The target is a bacterial nucleic acid-binding protein with the sequence: MRIDAAVINASPLITLFRSGQGGLLPGLFKQIVVPEAVWQEVVVQGQEDRAARDLSEQFWPVRVDVVSSPRVAAWDLGAGETAVLSHALANPPLRAVIDDMDARRCAQTLGIPMLGTGGLLVLAKRRGLLISVGEGIEKLRASGLWLSDDIVRILKTQAGE

The starting design is a 63-residue minibinder: MLTEEEIADYVEAFRRRYDGSDDEEDKQEAKEAVRAFLRRHIASGNEAAEQLLFALSVFLTDD

In silico complex, binder last:
């Protein structure tokens, strides 16, 4: 099944826009859901950040108010992560775009399909939207995404690099 | 407990097997071997194995 729809958390949005790679999102997904809790975190609370300005100018975000699922809320995640995972749980086949390890553990336990920001770049290259995953990762790391050298190596290998 | 580097090296060896095969059964076997290896180390509390399982999401899916 092709990945065509996503619900995305704050951290992937911030690092993609800070790195100048926010345009990959509408290239990859026909539907991109941004929960209101995530919008508040990126756009309202981060108003001086490039990511806030750039995201607020986009036409493609589908903003939703998300009712927290008790199953997700039990994990004591952040408000954005809780909204992302609650929405994905209720709306298959939406894929949760998340980087936080506790959020990923929750997604795995509840059977919510997920994708990290690094994996998003690998998918973008497979679909012809990105020439170099290695270069894209360096831009993400320069913008604050923490990835170990071994994780970077694995992502590049997945991309044929 | 294996290091992140040791786990990555093991996973990469299976990826080379996958990349070199035209047989869909071999490709599926390699994916399952990687999943089983990582899950075994995750069960033992190895956080590096968990990080690598999540990093391999595109390789381990049918996209």
């Amino acid at each position: 099944m092709r990945i065509d729809a996503a619900v995305i958390n704050a951290s992937p949005l911030i690092t993609l826009f800070r790195s100048g790679q926010g345009g990959l999102l509408p290239g990859l997904f026909k539907q991109i859901v941004v929960p209101e809790a995530v919008w508040q975190e990126v756009v309202v609370q981060g108003q001086e950040d490039r990511a806030a300005r750039d995201l607020s100018e986009q036409f493609w975000p589908v903003r939703v108010d998300v009712v927290s699922s008790p199953r997700v809320a039990a994990w004591d995640l952040g408000a954005g992560e809780t909204a992302v995972l609650s929405h994905a749980l209720a709306n298959p086949p939406l894929r949760a775009v998340i980087d936080d390890m506790d959020a990923r553990r929750c997604a795995q336990t509840l059977g919510i399909p997920m994708l990290g920001t690094g994996g998003l770049l690998v998918l973008a290259k497979r679909r012809g939207l990105l020439i170099s995953v290695g270069e894209g990762i360096e831009k993400l790391r320069a913008s604050g995404l923490w990835l170990s050298d071994d994780i970077v190596r694995i992502l590049k290998t997945q991309a044929g690099e | 407990m294996l290091t992140e580097e040791e786990i990555a090296d093991y996973v990469e060896a299976f990826r080379r097997r996958y990349d070199g095969s035209d047989d869909e059964e071999d490709k599926q076997e390699a994916k399952e071997a990687v999943r089983a290896f990582l899950r075994r180390h995750i069960a033992s509390g190895n956080e590096a194995a968990e990080q690598l399982l999540f990093a391999l999401s595109v390789f381990l899916t049918d996209d």

The site is mostly helical. The target's Met101, Met114, Val122, Ile151 and Ile154 offer nonpolar surface, while Arg105, Arg126, Asp150, Arg153, Thr157 and Gln158 offer charges and hydrogen bonds. The binder meets it with its first and third helices and its tail. Residues numbered above 63 always belong to the target, and the others to the binder unless stated. Nothing here is measured: all structures and effects on binding are model predictions.

The first trial, on the starting design, combines E5T and L56K. Glu5 only grazes Asp150 and Arg153, whereas Leu56 packs against Ile154 and Gln158. The variant should bind less avidly, by prediction, and has no reliable pose. A charge beside nonpolar Ile154 is the likelier cause, although the swaps are not separated.

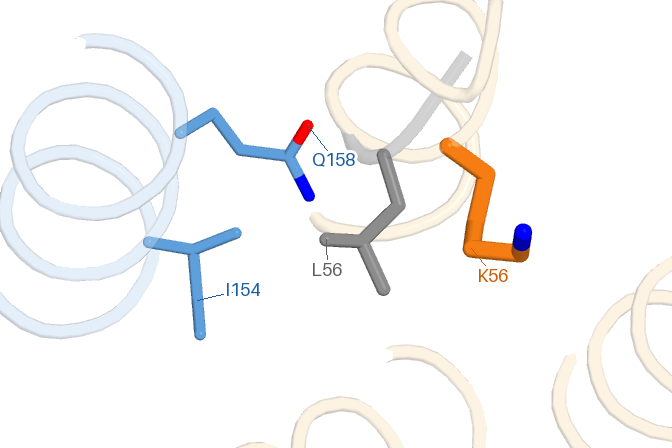
The L56K swap near target Ile154 and Gln158, with the old side chain gray, the new one orange and target residues blue. In every panel, a dashed line is a polar contact in that particular model; the description keeps to bonds found in a majority of the models.

The second trial pairs Q51M with V58I. Gln51 rests on Met101, and Val58 on Gly119, Val122 and Arg126. Predicted affinity stays about the same, so neither swap is kept. Met51 additionally reaches Trp146 and Ile151, but Ile58 moves to Leu115 and the tail's salt bridge to Arg127 disappears. Gains and losses may cancel.

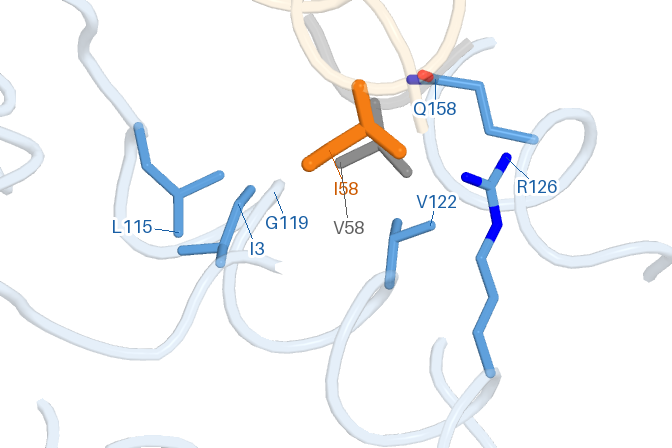
V58I with target Leu115, Gly119, Val122 and Arg126.

The third trial makes L52E and D63W. Leu52 packs on Ile151 and Ile154, while Asp63 touches the target's Ile3 and Leu123 and pairs with Arg127. The model expects binding to fall and cannot place the binder with confidence. Pressing a carboxylate against isoleucines is probably costly, though the altered tail may contribute.

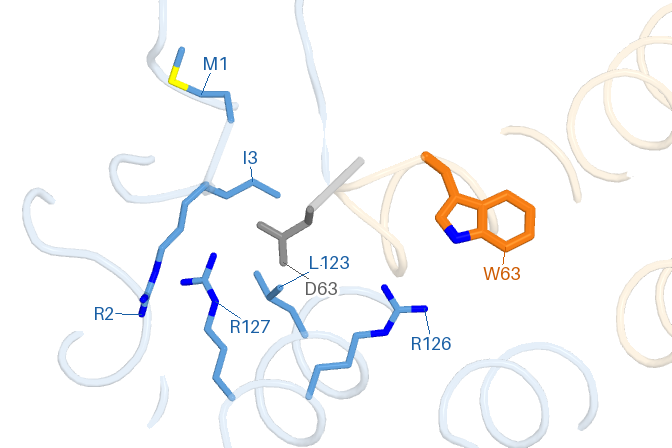
D63W, overlaid on the earlier pose, near target Ile3, Leu123 and Arg127.

The fourth trial brings E12Q, L53V, A55V and F59Y. Glu12 bonds to Arg153 and Thr157, and Leu53 brushes Gln108. Ala55 and Phe59 pack on Ile151 and Gln158 respectively, and both hydrogen-bond to Gln158 through their backbones. The predicted grip loosens, and no dependable pose emerges. Crowding at position 55 or 59 is plausible, but no single swap can be blamed.

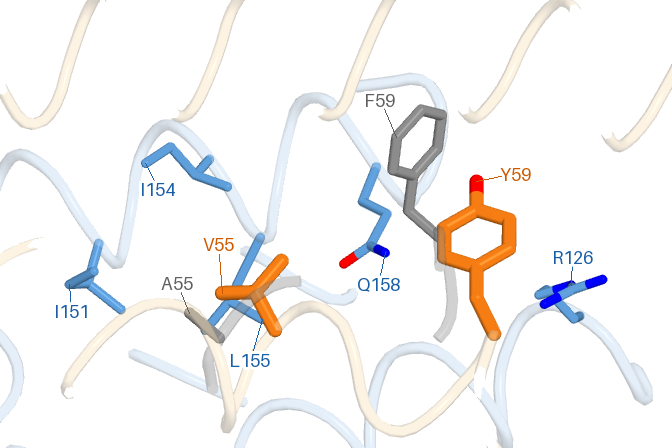
A55V and F59Y near target Ile151, Ile154 and Gln158.

The fifth trial tests L56F alone, replacing the leucine that lies on Ile154 and Gln158. The binder is predicted to grip worse, with its placement uncertain. Since phenylalanine is also nonpolar, its size or rigid shape is the likely problem.

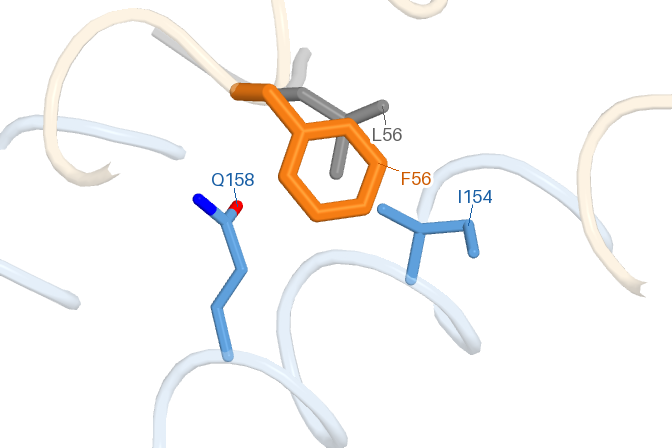
L56F beside target Ile154 and Gln158.

The sixth trial combines E5R, L52Y, V58M and D63T. Glu5 is peripheral, Leu52 covers Ile151 and Ile154, Val58 sits against Gly119, Val122 and Arg126, and Asp63 pairs with Arg127. This binder is expected to bind less avidly than the current lead, and its pose is unresolved. Larger side chains may overfill the packed positions 52 and 58, though neither is tested alone.

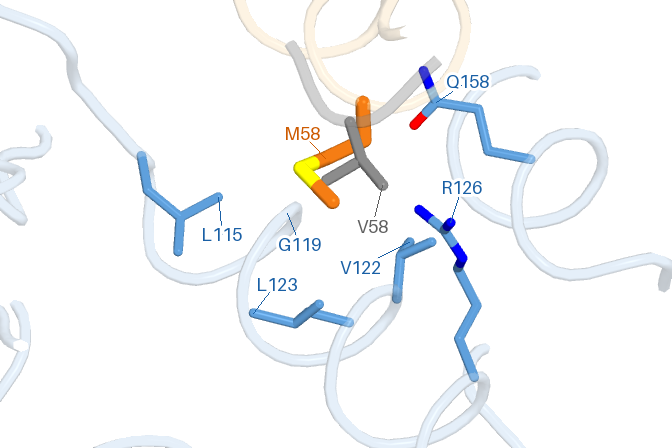
V58M among target Gly119, Val122, Leu123 and Arg126.

The seventh trial, F54W, changes a ring that nestles among Met101, Arg104, Arg105, Gln108 and Met114. Predicted affinity goes down, and no convincing complex forms. The pocket, lined by methionines and arginine stems, apparently suits a phenyl ring better than the larger indole.

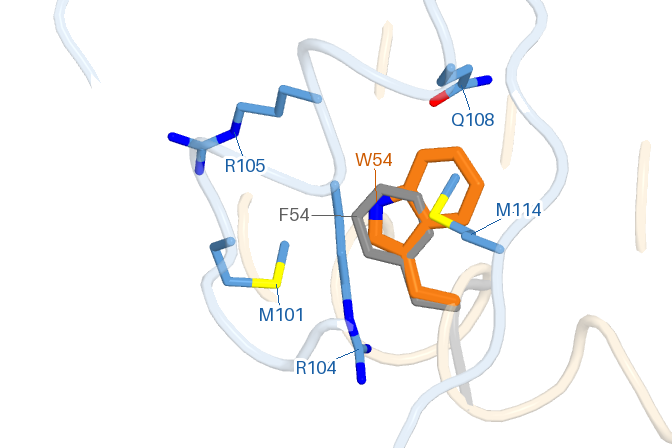
F54W among target Met101, Arg104, Arg105, Gln108 and Met114.

The eighth trial, L56D, returns to the leucine on Ile154 and Gln158. The model expects binding to fall and offers no trustworthy pose. Aspartate is smaller than leucine, so the likely cost is shielding a charge from water. Position 56 seems to tolerate neither charge nor added bulk.

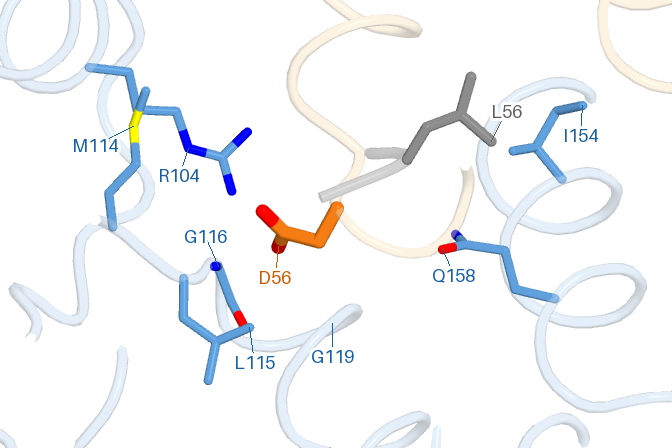
L56D, overlaid on the earlier pose, near target Arg104, Ile154 and Gln158.

The ninth trial introduces E50R, where Glu50 packs on Met101 and Arg105 and forms a salt bridge with the latter. The modelled grip loosens, leaving the binder without a firm position. Reversing the charge presumably turns attraction to Arg105 into repulsion.

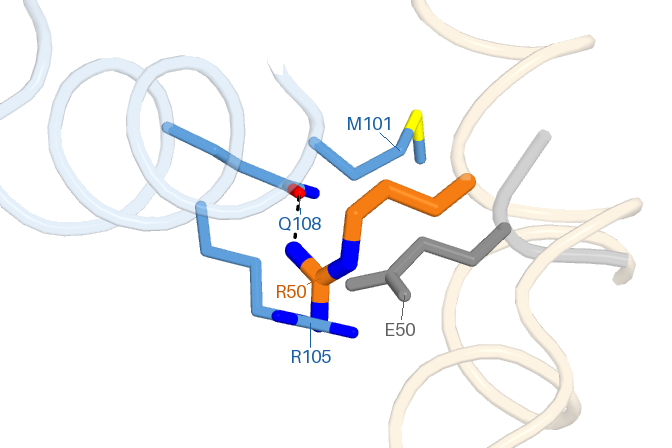
E50R near target Met101, Arg105 and Gln108.

The tenth trial makes A55S, at the alanine that touches Ile151 and bonds through its backbone to Gln158. The binder is predicted to grip about the same, and the swap is not kept. Ser55 preserves both interactions, probably because it is nearly as small.

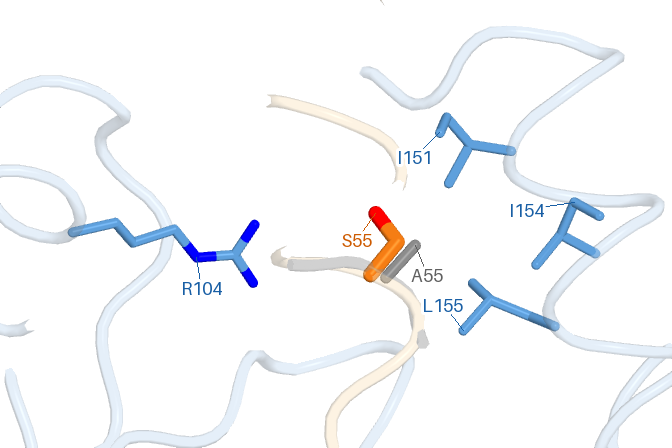
A55S near target Arg104, Ile151, Ile154 and Leu155.

The eleventh trial, D63E, lengthens the terminal residue that contacts the target's Ile3, Leu123 and Arg127. The variant is expected to bind about as avidly as the current lead, which stays in place. Glu63 instead rests on the target's Arg2, and Glu12 loses its salt bridge to Arg153. Neither the original tail contacts nor that bridge appears essential.

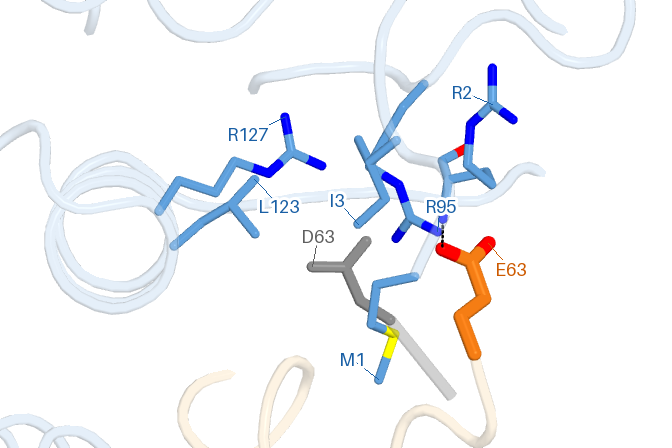
D63E near target Arg2, Ile3, Leu123 and Arg127.

The twelfth trial joins D9I and A55V. Asp9 pairs with Arg153, and Ala55 fits against Ile151. Predicted affinity goes down, with no credible pose. Both losing variants that carry Val55 are consistent with a space too tight for branching, but Ile9 could also be responsible here.

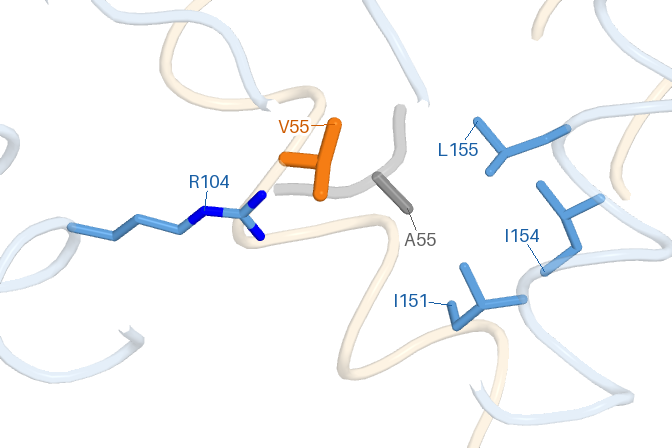
A55V near target Arg104, Ile151, Ile154 and Leu155.

The thirteenth trial makes E5K and S57Q. Glu5 skims Asp150 and Arg153, and Ser57 skims Met114, Leu115 and Gln158. The model expects binding to rise, and this variant becomes the current lead. Both new side chains still touch the target only lightly, while Glu12 gains packing on Thr157. Lysine may suit nearby Asp150 better than glutamate does, but the contacts explain little and the credit is shared.

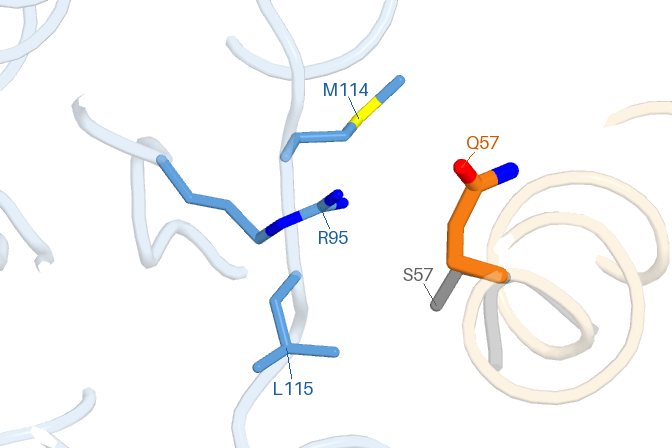
S57Q near target Arg95, Met114 and Leu115.

The fourteenth trial applies D9H to the aspartate paired with Arg153. The predicted grip tightens, and the swap is carried forward. His9 makes no lasting target contact. Elsewhere, Gln57 settles on Met114, Val58 reaches Leu123 and Thr61 bonds to Arg95, while Leu52 leaves Ile151. The gain may reflect a small shift of the whole binder.

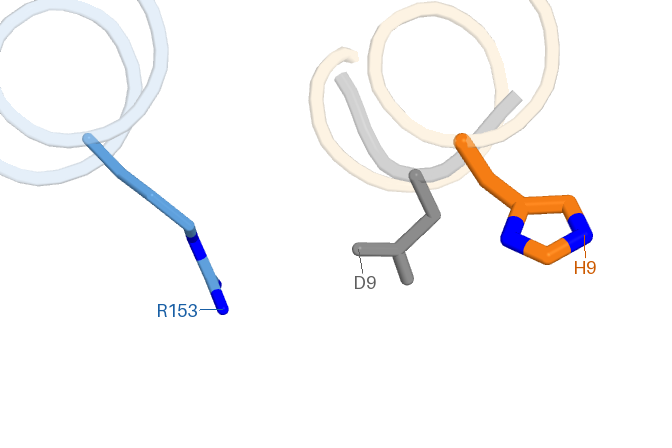
D9H beside target Arg153.

The fifteenth trial combines E4K, E12D, Y18F and T61S. Glu4 bonds to Ser148 but lies near like-charged Asp150, Glu12 packs on Thr157, Tyr18 grazes Arg126, and Thr61 bonds to Arg95. The binder is predicted to grip worse. Lys4 gains a salt bridge to Asp150, yet the Ser148 and Thr61 hydrogen bonds vanish, Asp12 and Phe18 lose steady contact, and Asp62 releases the target's Ile3 and Arg126. These losses seem to outweigh the new pairings, which include Asp63 with Arg95 and Arg127.

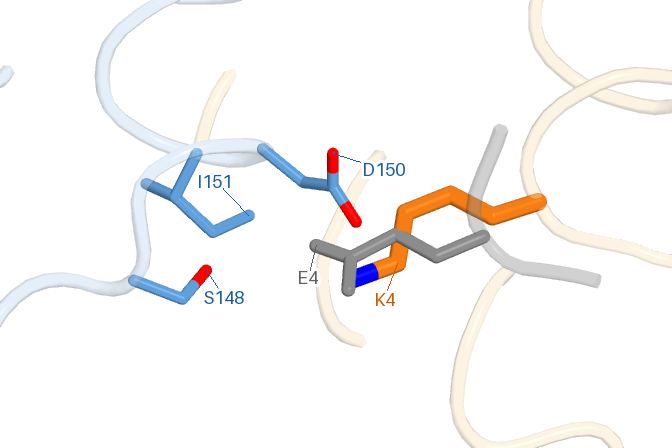
E4K near target Ser148, Asp150 and Ile151.

The sixteenth trial pairs F54R with V58I. Phe54 fills the pocket between Met101 and Met114, and Val58 lies on Gly119, Val122, Leu123 and Arg126. The variant is expected to bind far less avidly, and it cannot be reliably positioned. Ile58 was tolerated alongside Q51M, so suspicion falls on Arg54, which would replace the ring with a positive charge beside Arg104 and Arg105.

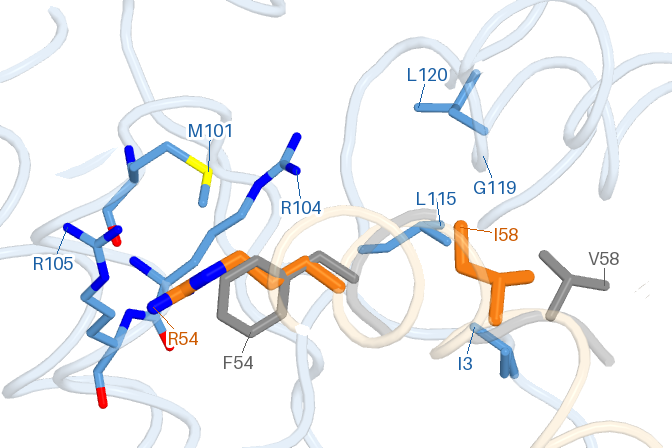
V58I and F54R, overlaid on the earlier pose, near target Met101, Arg104, Arg105 and Gly119.

The seventeenth trial, R15I, replaces an arginine that packs on Thr157 and hydrogen-bonds to its backbone. Predicted affinity goes up sharply, giving a new current lead. Ile15 keeps the packing without the hydrogen bond, while Val11 now meets Ile154 and Leu52 regains Ile151. A compact nonpolar side chain probably lets the helices seat more closely on this patch.

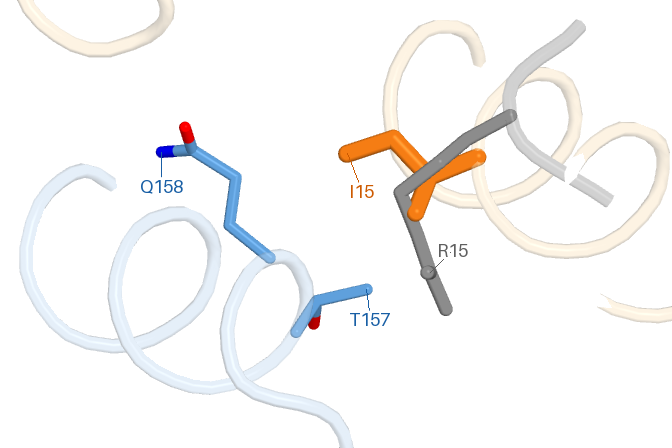
R15I near target Thr157 and Gln158.

The eighteenth trial makes the reversion H9D, at a histidine that only brushes Arg153. The model expects binding to hold, so His9 stays. Asp9 restores the salt bridge to Arg153, while Asp62 loses one to Arg126. The earlier advantage of histidine thus seems to depend on the surrounding sequence.

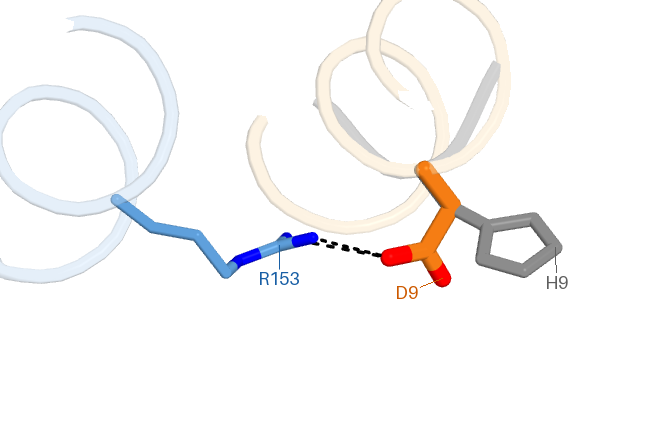
H9D beside target Arg153.

The nineteenth trial combines H9D, E12Q, Q51N and L56A. His9 lies loosely by Arg153, Glu12 pairs with that arginine, Gln51 rests on Met101, and Leu56 on Ile154 and Gln158. The predicted grip tightens, and all four swaps are kept. Asp9 takes over the salt bridge, and Gln12 packs on and hydrogen-bonds to both Arg153 and Thr157. Asn51 and Ala56 make only light contact, while Ala8 gains Asp150 and Ile15 gains Gln158. A small, uncharged residue at 56 may allow a closer approach, consistent with the earlier losses there, but the improvement belongs to the combination.

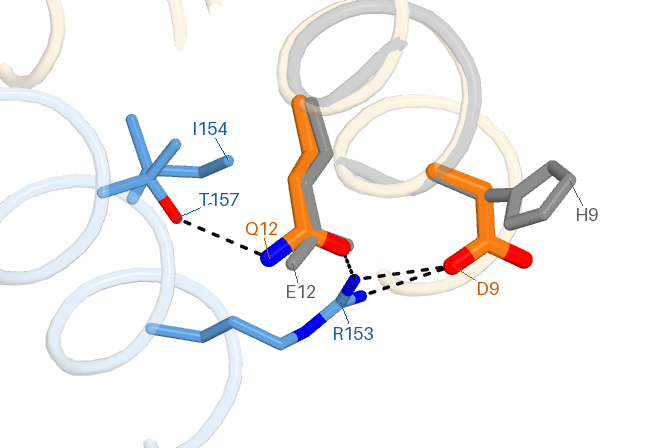
E12Q and H9D near target Arg153, Ile154 and Thr157.

This variant is the best overall, with a confidently modelled interface and far stronger predicted binding than the start. It carries E5K, E12Q, R15I, Q51N, L56A and S57Q, with position 9 back at aspartate.

Its sequence is: MLTEKEIADYVQAFIRRYDGSDDEEDKQEAKEAVRAFLRRHIASGNEAAENLLFAAQVFLTDD

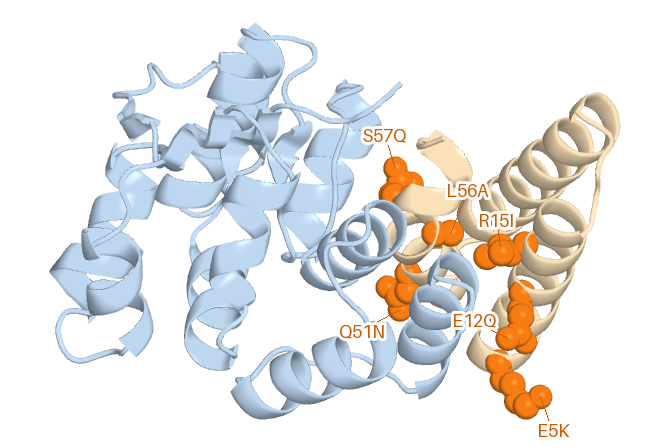
The final complex, with the target pale blue, the binder pale orange and side chains that differ from the start as orange spheres.

The predictions favor a closely fitted nonpolar core. On the binder's third helix, that means phenylalanine at 54 between Met101 and Met114, leucine at 52 on Ile151 and Ile154, and a compact aliphatic residue at 58 against Gly119 and Val122. They favor small side chains at 55 and leucine or alanine at 56, with the backbones of Ala55, Val58 and Phe59 bonding to Gln158. On the first helix, Ala8 and Val11 cover Ile154, and isoleucine at 15 against Thr157 gives the clearest single gain.

Around this core, the predictions favor an acid at 50 facing Arg105 and a polar residue at 12 long enough to reach Arg153 and Thr157. Position 9 accepts aspartate or histidine, and the tail's salt bridges appear dispensable. The changes to avoid are charge or extra bulk at 54 and 56, a positive charge at 50 and, less certainly, acidic or bulky residues at 52 and branching at 55.